User: I have a 71-residue minibinder and its target, a low molecular weight phosphatase family protein from an Archaeoglobi archaeon.

Target: MFRSILFVCVGNLCRSPMAEGIFRRMCEENGVRVRVYSAGTNACNLKVPEEAIRAAKIYGADISGHRPRQLTQEIASQYEAIIAMTRDVANRTEEIVDHEVIMTLGDFARIGDWDIPDPWGKGFDEYVRCARMIHAALEKALQRYYL

Starting design: GDPMVDRLLELAAANPEIAEELKELLERGKDDPEIRKVMNYVKYMAERADSQEHRERHLRILIEYLREQLS

Predicted complex (target, then binder):
């Protein structure tokens, strides 16, 4: 059971902030104490898209105040597990940081290949699809490891 | 020149309107460290786009960002 989790995507604008917010909310609702945060392999100073904010809210998560942050060795060392939103991001994370526990969301949930596609620029329905995939995987991980 | 600017213009080459507009904005913004972080992010995402249409959407977001920052 991990007590601190860092979700990672490329920009830390859409997928990993949604995962952070959704999992934090799930843990709160179930009385599970886990530190949940996120970062990006190539973070930058862009606004979190309104579509991501709206999609996360479907699952009770408010990510409107999220500020992207760059994955560094210092940040990575603060968490027991790094959960990448795709295999490519997991591989990129291994290039950037030295960490004992790097896996994908699908690995974390033990449901095989579950890479979350990039929703940026594709419209609200794609953000909802991504949020649903994230929620489904995290629900399985929560049930398996924390409940 | 600047390899990141060169790469972004290469990614834009299929759409001359995007490439022409982007060239001016990149020259104006390329030396600002915060702008370079966004340029690098968009380059990374555009390289990995699953279609030309999706690549162009990434590049247009960069254009709008640059216009806002450089206005």
């Amino acid at each position: 059971m991990f007590r601190s989790i860092l979700f990672v995507c490329v920009g830390n604008l859409c997928r990993s902030p949604m995962a952070e917010g959704i999992f934090r909310r799930m843990c709160e609702e179930n009385g599970v104490r886990v530190r949940v945060y996120s970062a990006g392999t190539n973070a930058c100073n862009l606004k979190v898209p309104e579509e991501a904010i709206r999609a996360a809210k479907i699952y009770g998560a408010d990510i409107s105040g999220h500020r992207p942050r760059q994955l560094t060795q210092e940040i990575a060392s603060q968490y027991e597990a790094i959960i990448a939103m795709t295999r490519d991001v997991a591989n990129r994370t291994e290039e950037i940081v030295d960490h004992e526990v790097i896996m994908t969301l699908g690995d974390f949930a033990r449901i095989g290949d579950w890479d979350i596609p990039d929703p940026w620029g594709k419209g609200f329905d794609e953000y909802v699809r991504c949020a649903r995939m994230i929620h489904a995987a995290l629900e399985k991980a929560l049930q398996r490891y924390y409940l | 020149g600047d390899p990141m600017v060169d790469r972004l213009l290469e990614l834009a080459a299929a759409n001359p309107e995007i490439a022409e507009e982007l060239k001016e904005l990149l020259e104006r913004g390329k030396d600002d460290p915060e702008i370079r972080k966004v340029m690098n992010y968009v380059k990374y995402m555009a390289e990995r786009a699953d279609s030309q249409e999706h690549r162009e959407r990434h590049l247009r977001i960069l254009i709008e960002y640059l216009r806002e920052q450089l206005s």

How does the binder sit on the target?

Reply: The starting design has no reliable placement, so none of its residues can be assigned a partner on the target. All the structures and binding outcomes here are computed, and none comes from a measurement.

User: What does D to W at position 50 of the binder do?

Reply: It is predicted to bind worse. A small acidic loop residue becomes a bulky aromatic one, but neither version settles on the target, so no contacts explain the drop. The start remains the working design.

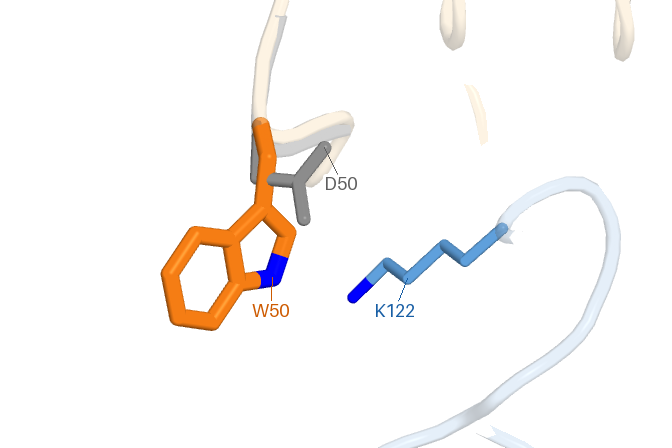
D to W at position 50 near target K122, with the old binder laid onto the new pose, the old side chain gray, the new one orange and the target blue. In every panel, a dashed line is a polar contact in that particular model; the text goes by what most predictions agree on, which may be fewer bonds.

User: And D to Q at position 50?

Reply: Predicted binding is weaker here too. Glutamine keeps the loop position polar while removing its charge, and the placement is still uncertain. The binder keeps D50.

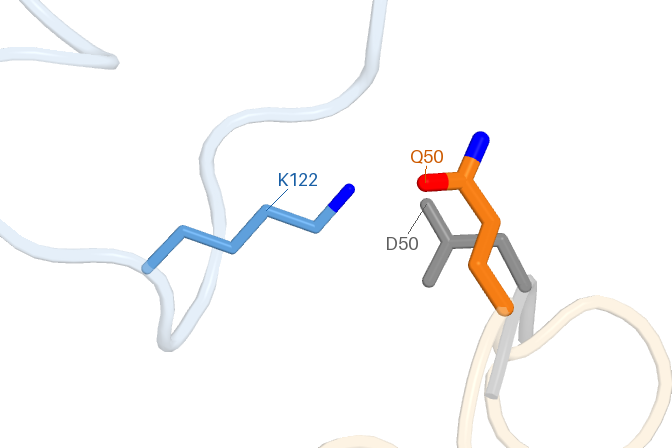
D to Q at position 50, with target K122.

User: What about H to W at position 54 with I to L at position 61?

Reply: Predicted affinity is lower. Both mutations are in helix 4, one enlarging a ring and the other moving a hydrophobic branch. With no dependable pose, the cause is unclear, and neither is kept.

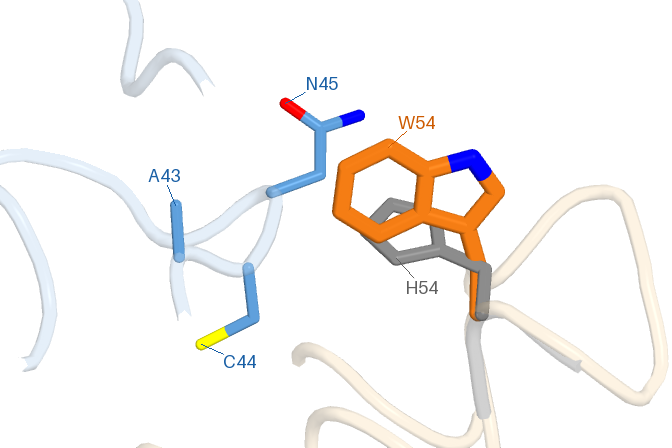
H to W at position 54, the old binder laid onto the new pose, with target A43, C44 and N45.

User: K to R at position 37 with V to F at position 38?

Reply: This variant is predicted to bind worse and is dropped. Helix 3 retains a positive charge and gains an aromatic ring, but there is still no defined interface to interpret.

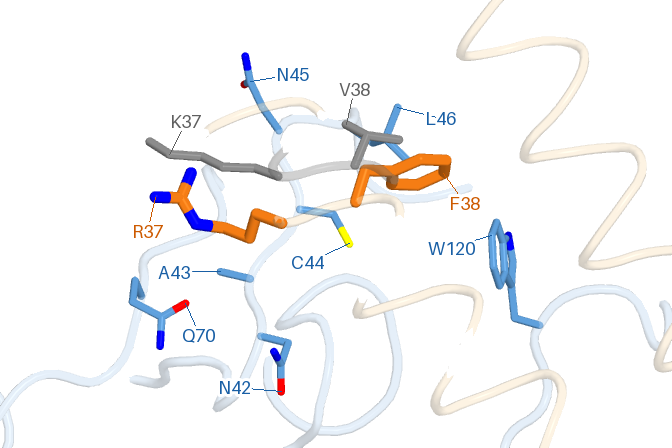
K to R at position 37 and V to F at position 38, with target residues including C44, N45 and L46.

User: K to E at position 37 with Y to M at position 65?

Reply: Predicted binding is weaker. The pair reverses a charge in helix 3 and replaces a ring in helix 4 with a flexible chain. The pose stays unresolved, and the working design is unchanged.

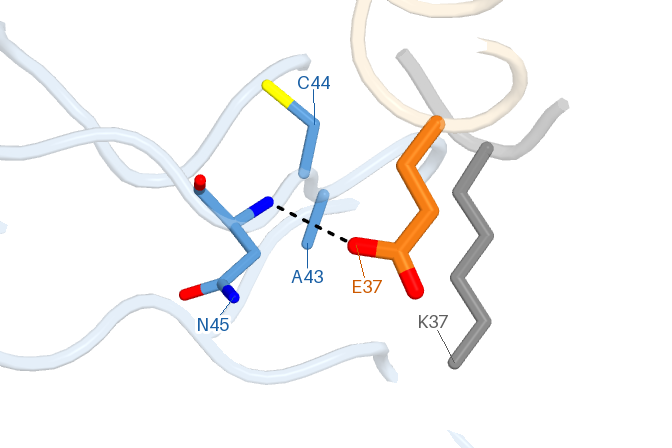
K to E at position 37, with target A43, C44 and N45.

User: Y to R at position 41 with Y to W at position 44?

Reply: Predicted affinity is lower than for the start, so both tyrosines stay. One helix 3 ring gives way to a positive charge and the other grows, without a placement firm enough to show which matters.

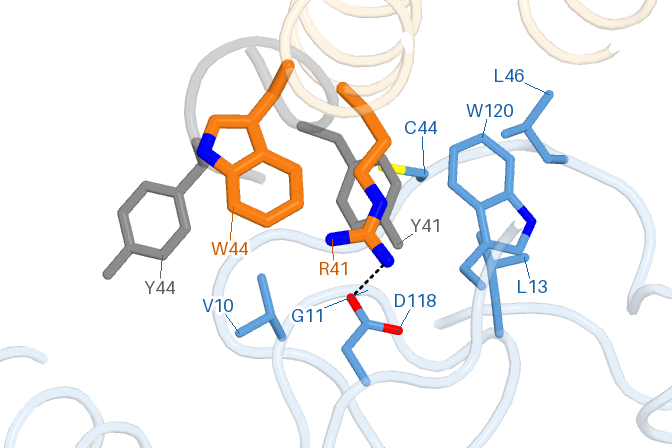
Y to R at position 41 and Y to W at position 44, with target residues including V10, L13 and W120.

User: How does K to V at position 43 fare?

Reply: It is predicted to bind better and becomes the working design. The binder now has a defined pose, with helices 3 and 4 against the target's loops. Yet V43, in helix 3, makes no consistent contact with the target, so its contacts don't explain the gain. Replacing a long, charged side chain with a compact hydrophobic one may act indirectly, perhaps through how the helix sits.

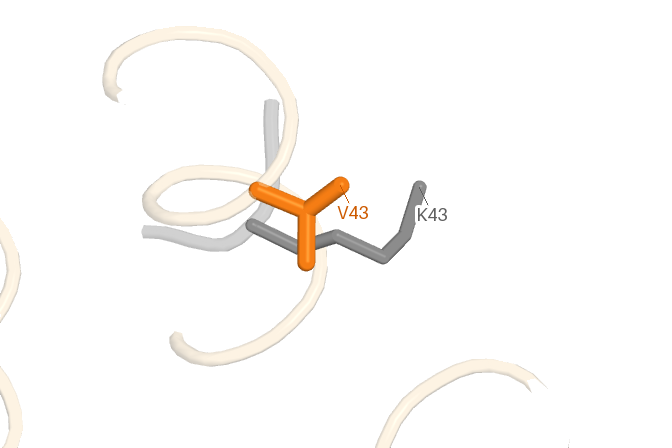
K to V at position 43, with no target residue near enough to draw.

User: V to L at position 38 with M to N at position 45?

Reply: Predicted binding is much weaker. In the working design, these helix 3 residues both meet the target, V38 against its C44 and L46, and M45 against its V10 and D118. The variant loses its defined pose and is discarded. Leucine may crowd its site, or the short, polar asparagine may fail to fill methionine's space, but the two effects can't be separated.

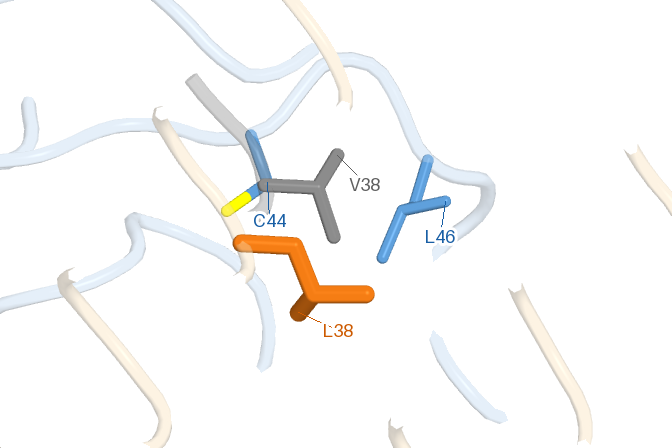
V to L at position 38, with target C44 and L46.

User: Y to N at position 44 with I to Y at position 61?

Reply: This pair is predicted to bind far worse and is not kept. Beforehand, binder Y44 rests on target V10 and hydrogen bonds to target D88, while binder I61 lies against target L46 and W120. Afterward, the placement is unreliable. A tyrosine may fit that hydrophobic patch poorly, though shrinking position 44 could also contribute.

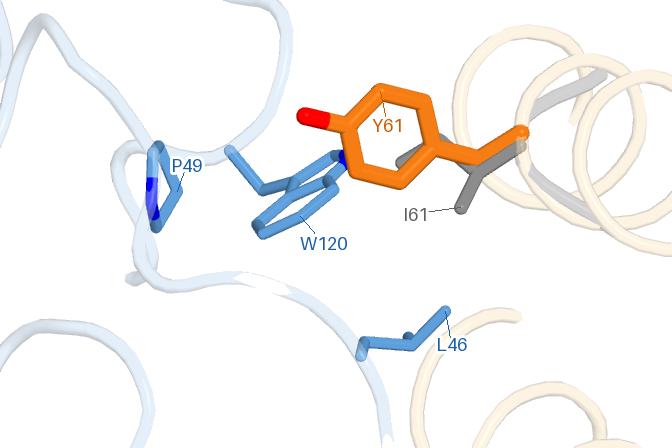
I to Y at position 61, the variant laid onto the earlier pose, with target L46, P49 and W120.

User: Y to V at position 44 with Y to W at position 65?

Reply: Predicted affinity is about the same. Binder V44 still touches target V10 but cannot make the hydrogen bond to D88, and binder W65 leans on target L46 as the tyrosine does. This suggests that the bond is dispensable, unless the larger ring offsets its loss. The working design stays as it is.

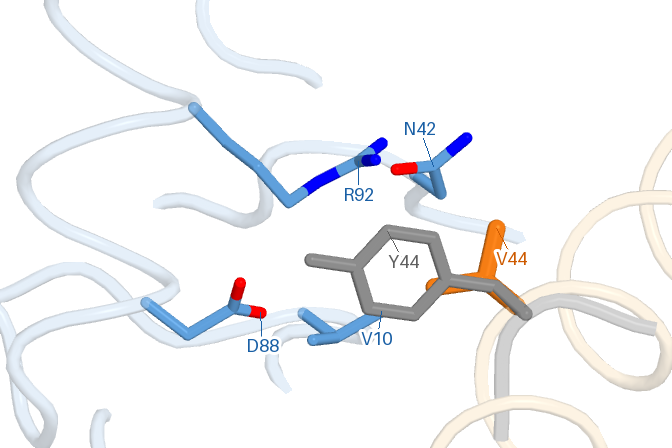
Y to V at position 44, with target V10, N42, D88 and R92.

User: Y to F at position 41 with Y to E at position 44?

Reply: Predicted binding is stronger, and both mutations are carried forward. Binder F41 nestles among the same target residues as the tyrosine: V10, G11, L13, C44 and L46. Binder E44 keeps the contact with target V10, while its hydrogen bond goes to target N42 instead of D88. A ring without a hydroxyl may suit that largely nonpolar site, and a carboxylate is a good acceptor for an asparagine amide. Either change could account for the gain.

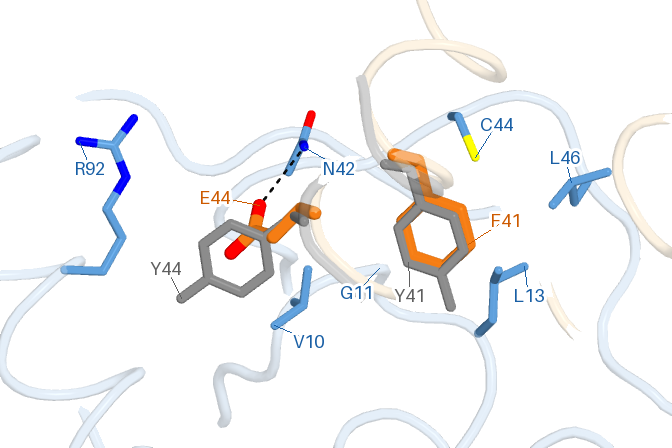
Y to F at position 41 and Y to E at position 44, with target residues including V10, L13, N42 and L46.

User: E to D at position 34?

Reply: Predicted binding is essentially unchanged. Either acid at this helix 3 position only grazes target N45, which probably explains why shortening it matters so little. The binder retains E34.

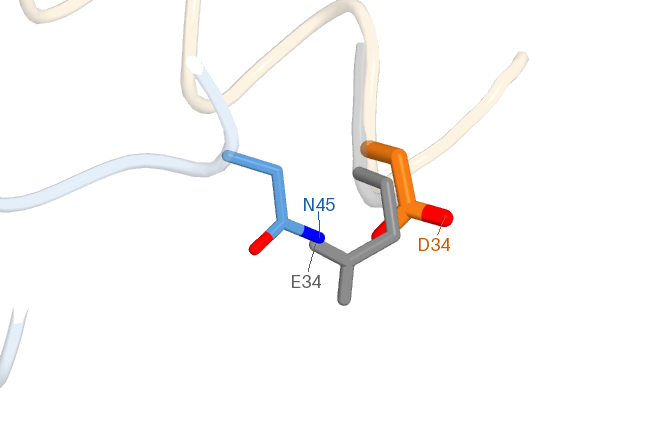
E to D at position 34, with target N45.

User: E to S at position 34 with H to G at position 54?

Reply: Predicted affinity is much lower, so neither is adopted. Binder S34 still just brushes target N45. Binder H54, however, hydrogen bonds to target D118 and the backbone of W120 and sits against D118 and K122, whereas glycine makes no lasting contact. Binder D50 also loses its salt bridge to target K122, and binder R57 ends up near that lysine's like charge. Losing the histidine is the likelier cause, especially as glycine can loosen a helix, but this pair doesn't isolate it.

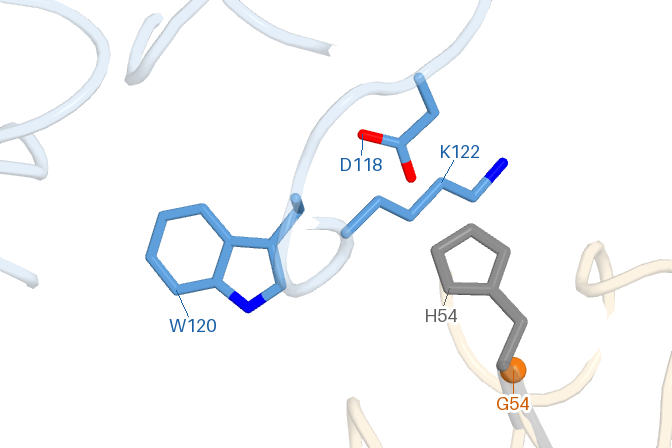
H to G at position 54, with target D118, W120 and K122.

User: H to I at position 58 with I to M at position 61?

Reply: The variant is predicted to bind better and becomes the working design. Position 58, in helix 4, gives up a hydrogen bond to target D118 but stays against W120. Binder M61 also keeps its contact with target W120 and extends to G121.

The neighbors shift too. Binder M45 trades target V10 for W120, binder H54 lies against target G121 instead of D118, and binder R57 no longer presses on G121. A better hydrophobic fit around the target's tryptophan plausibly outweighs the lost bond, though neither mutation can be credited alone.

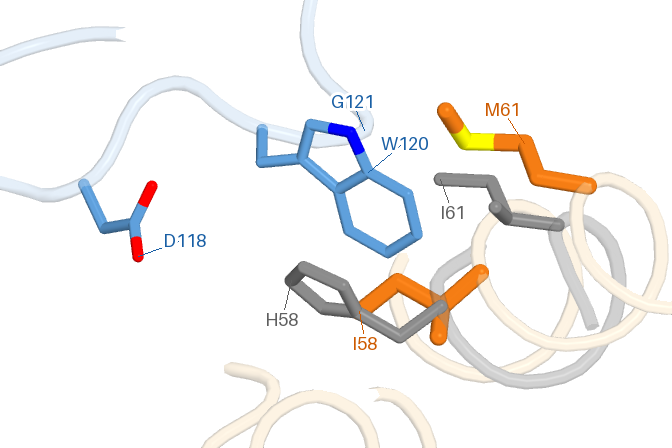
H to I at position 58 and I to M at position 61, with target D118, W120 and G121.

User: F to A at position 41?

Reply: Predicted binding is far weaker. In the working design, F41 touches target V10, G11, L13, C44, L46 and now W120, and with alanine the binder has no settled position. As a single mutation, this is good evidence that the ring anchors the modelled interface, presumably filling space that a methyl group cannot. F41 stays.

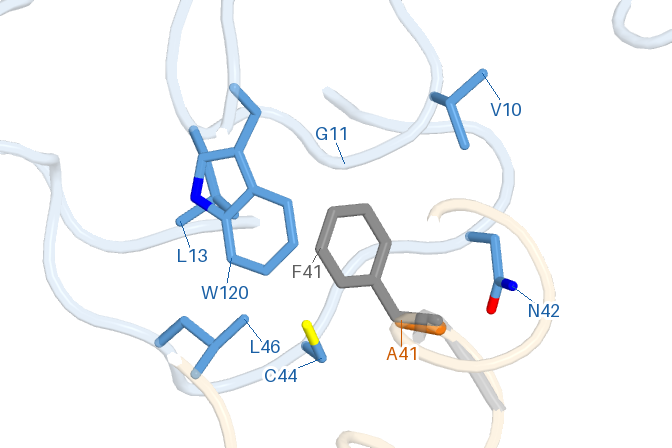
F to A at position 41, with target residues including V10, L13, C44, L46 and W120.

User: V to A at position 38 with H to R at position 54?

Reply: It is predicted to bind much worse and is set aside. Binder V38 normally meets target C44 and L46, while binder H54 bonds to the backbone of target W120 and lies along G121 and K122. With both replaced, the pose becomes uncertain. Alanine may be too short, and arginine may be too long or repelled by target K122.

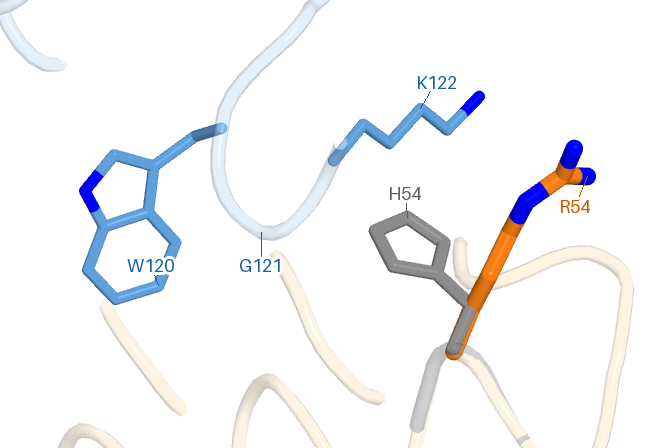
H to R at position 54, the variant laid onto the earlier pose, with target W120, G121 and K122.

User: V to A at position 38 with F to Y at position 41?

Reply: Predicted affinity is lower, and the working design stands. Binder A38 loses target L46 and scarcely reaches C44, while binder Y41 keeps all of phenylalanine's partners. The cost could come from looser packing at 38 or the added hydroxyl at 41. Because the pose survives with alanine here, arginine probably contributes to the previous variant's larger drop.

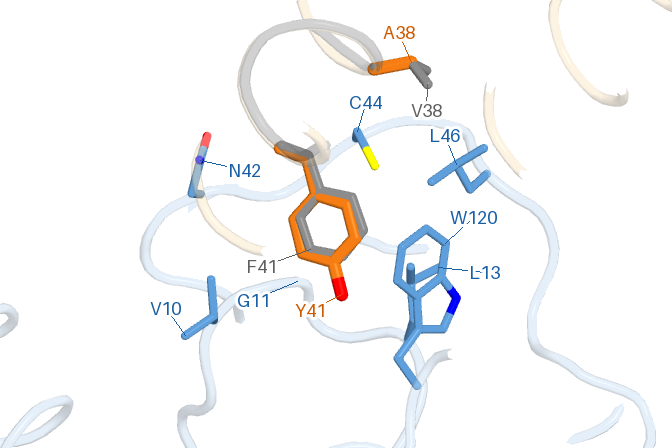
V to A at position 38 and F to Y at position 41, with target residues including V10, C44, L46 and W120.

User: H to Q at position 54?

Reply: Predicted binding is much weaker, so H54 stays. Glutamine preserves the hydrogen bond to the backbone of target W120 and the contacts with G121 and K122. Elsewhere, binder M45 loses target D118, and binder M61 loses target G121. The contacts at 54 don't explain so large a drop, but the rigid histidine ring may position the surrounding interface in a way that a flexible amide cannot.

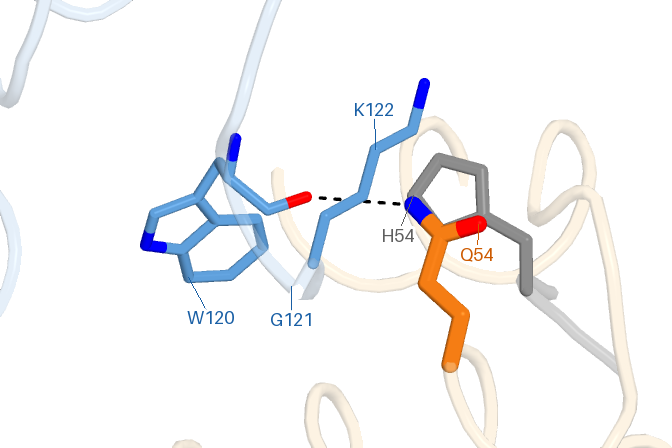
H to Q at position 54, with target W120, G121 and K122.

User: Which design is best overall?

Reply: It is the working design carrying Y to F at position 41, K to V at position 43, Y to E at position 44, H to I at position 58 and I to M at position 61. It is predicted to bind far better than the start, with a confidently modelled interface.

Final design: GDPMVDRLLELAAANPEIAEELKELLERGKDDPEIRKVMNFVVEMAERADSQEHRERILRMLIEYLREQLS

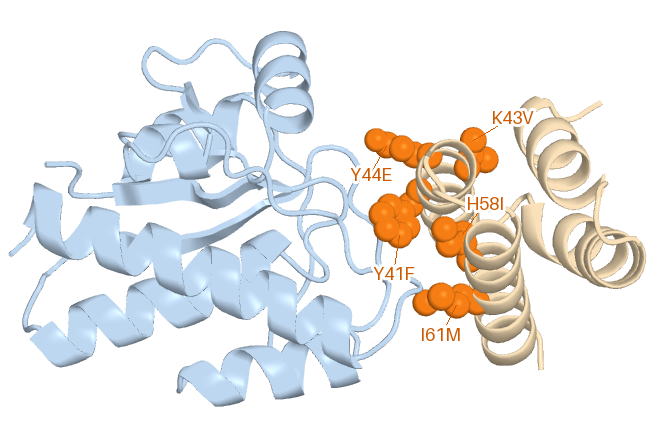
The whole final complex, with the target pale blue, the binder pale orange and the side chains that differ from the start as orange spheres.

User: What does this target want from a binder?

Reply: The predictions favor a hydrophobic center set against the target's loops. Binder position 41 needs a large ring, with phenylalanine in the best design, to reach target V10, G11, L13, C44, L46 and W120. Binder M45, I58 and M61 gather nonpolar side chains around target W120, while binder V38 and an aromatic residue at 65 cover target L46.

Around that center, the favored design makes polar contacts. Binder N40 and E44 hydrogen bond to target N42, binder H54 and R57 bond to the backbone of target W120 and G121 respectively, and binder D50 forms a salt bridge with target K122. Valine is favored over lysine at binder position 43 despite having no steady partner.

The predictions argue most clearly against shrinking binder F41 to alanine or replacing H54, even with a residue that keeps its hydrogen bond. Less directly, because the mutations come in pairs, they disfavor resizing V38, a short polar residue at 45 and tyrosine at 61.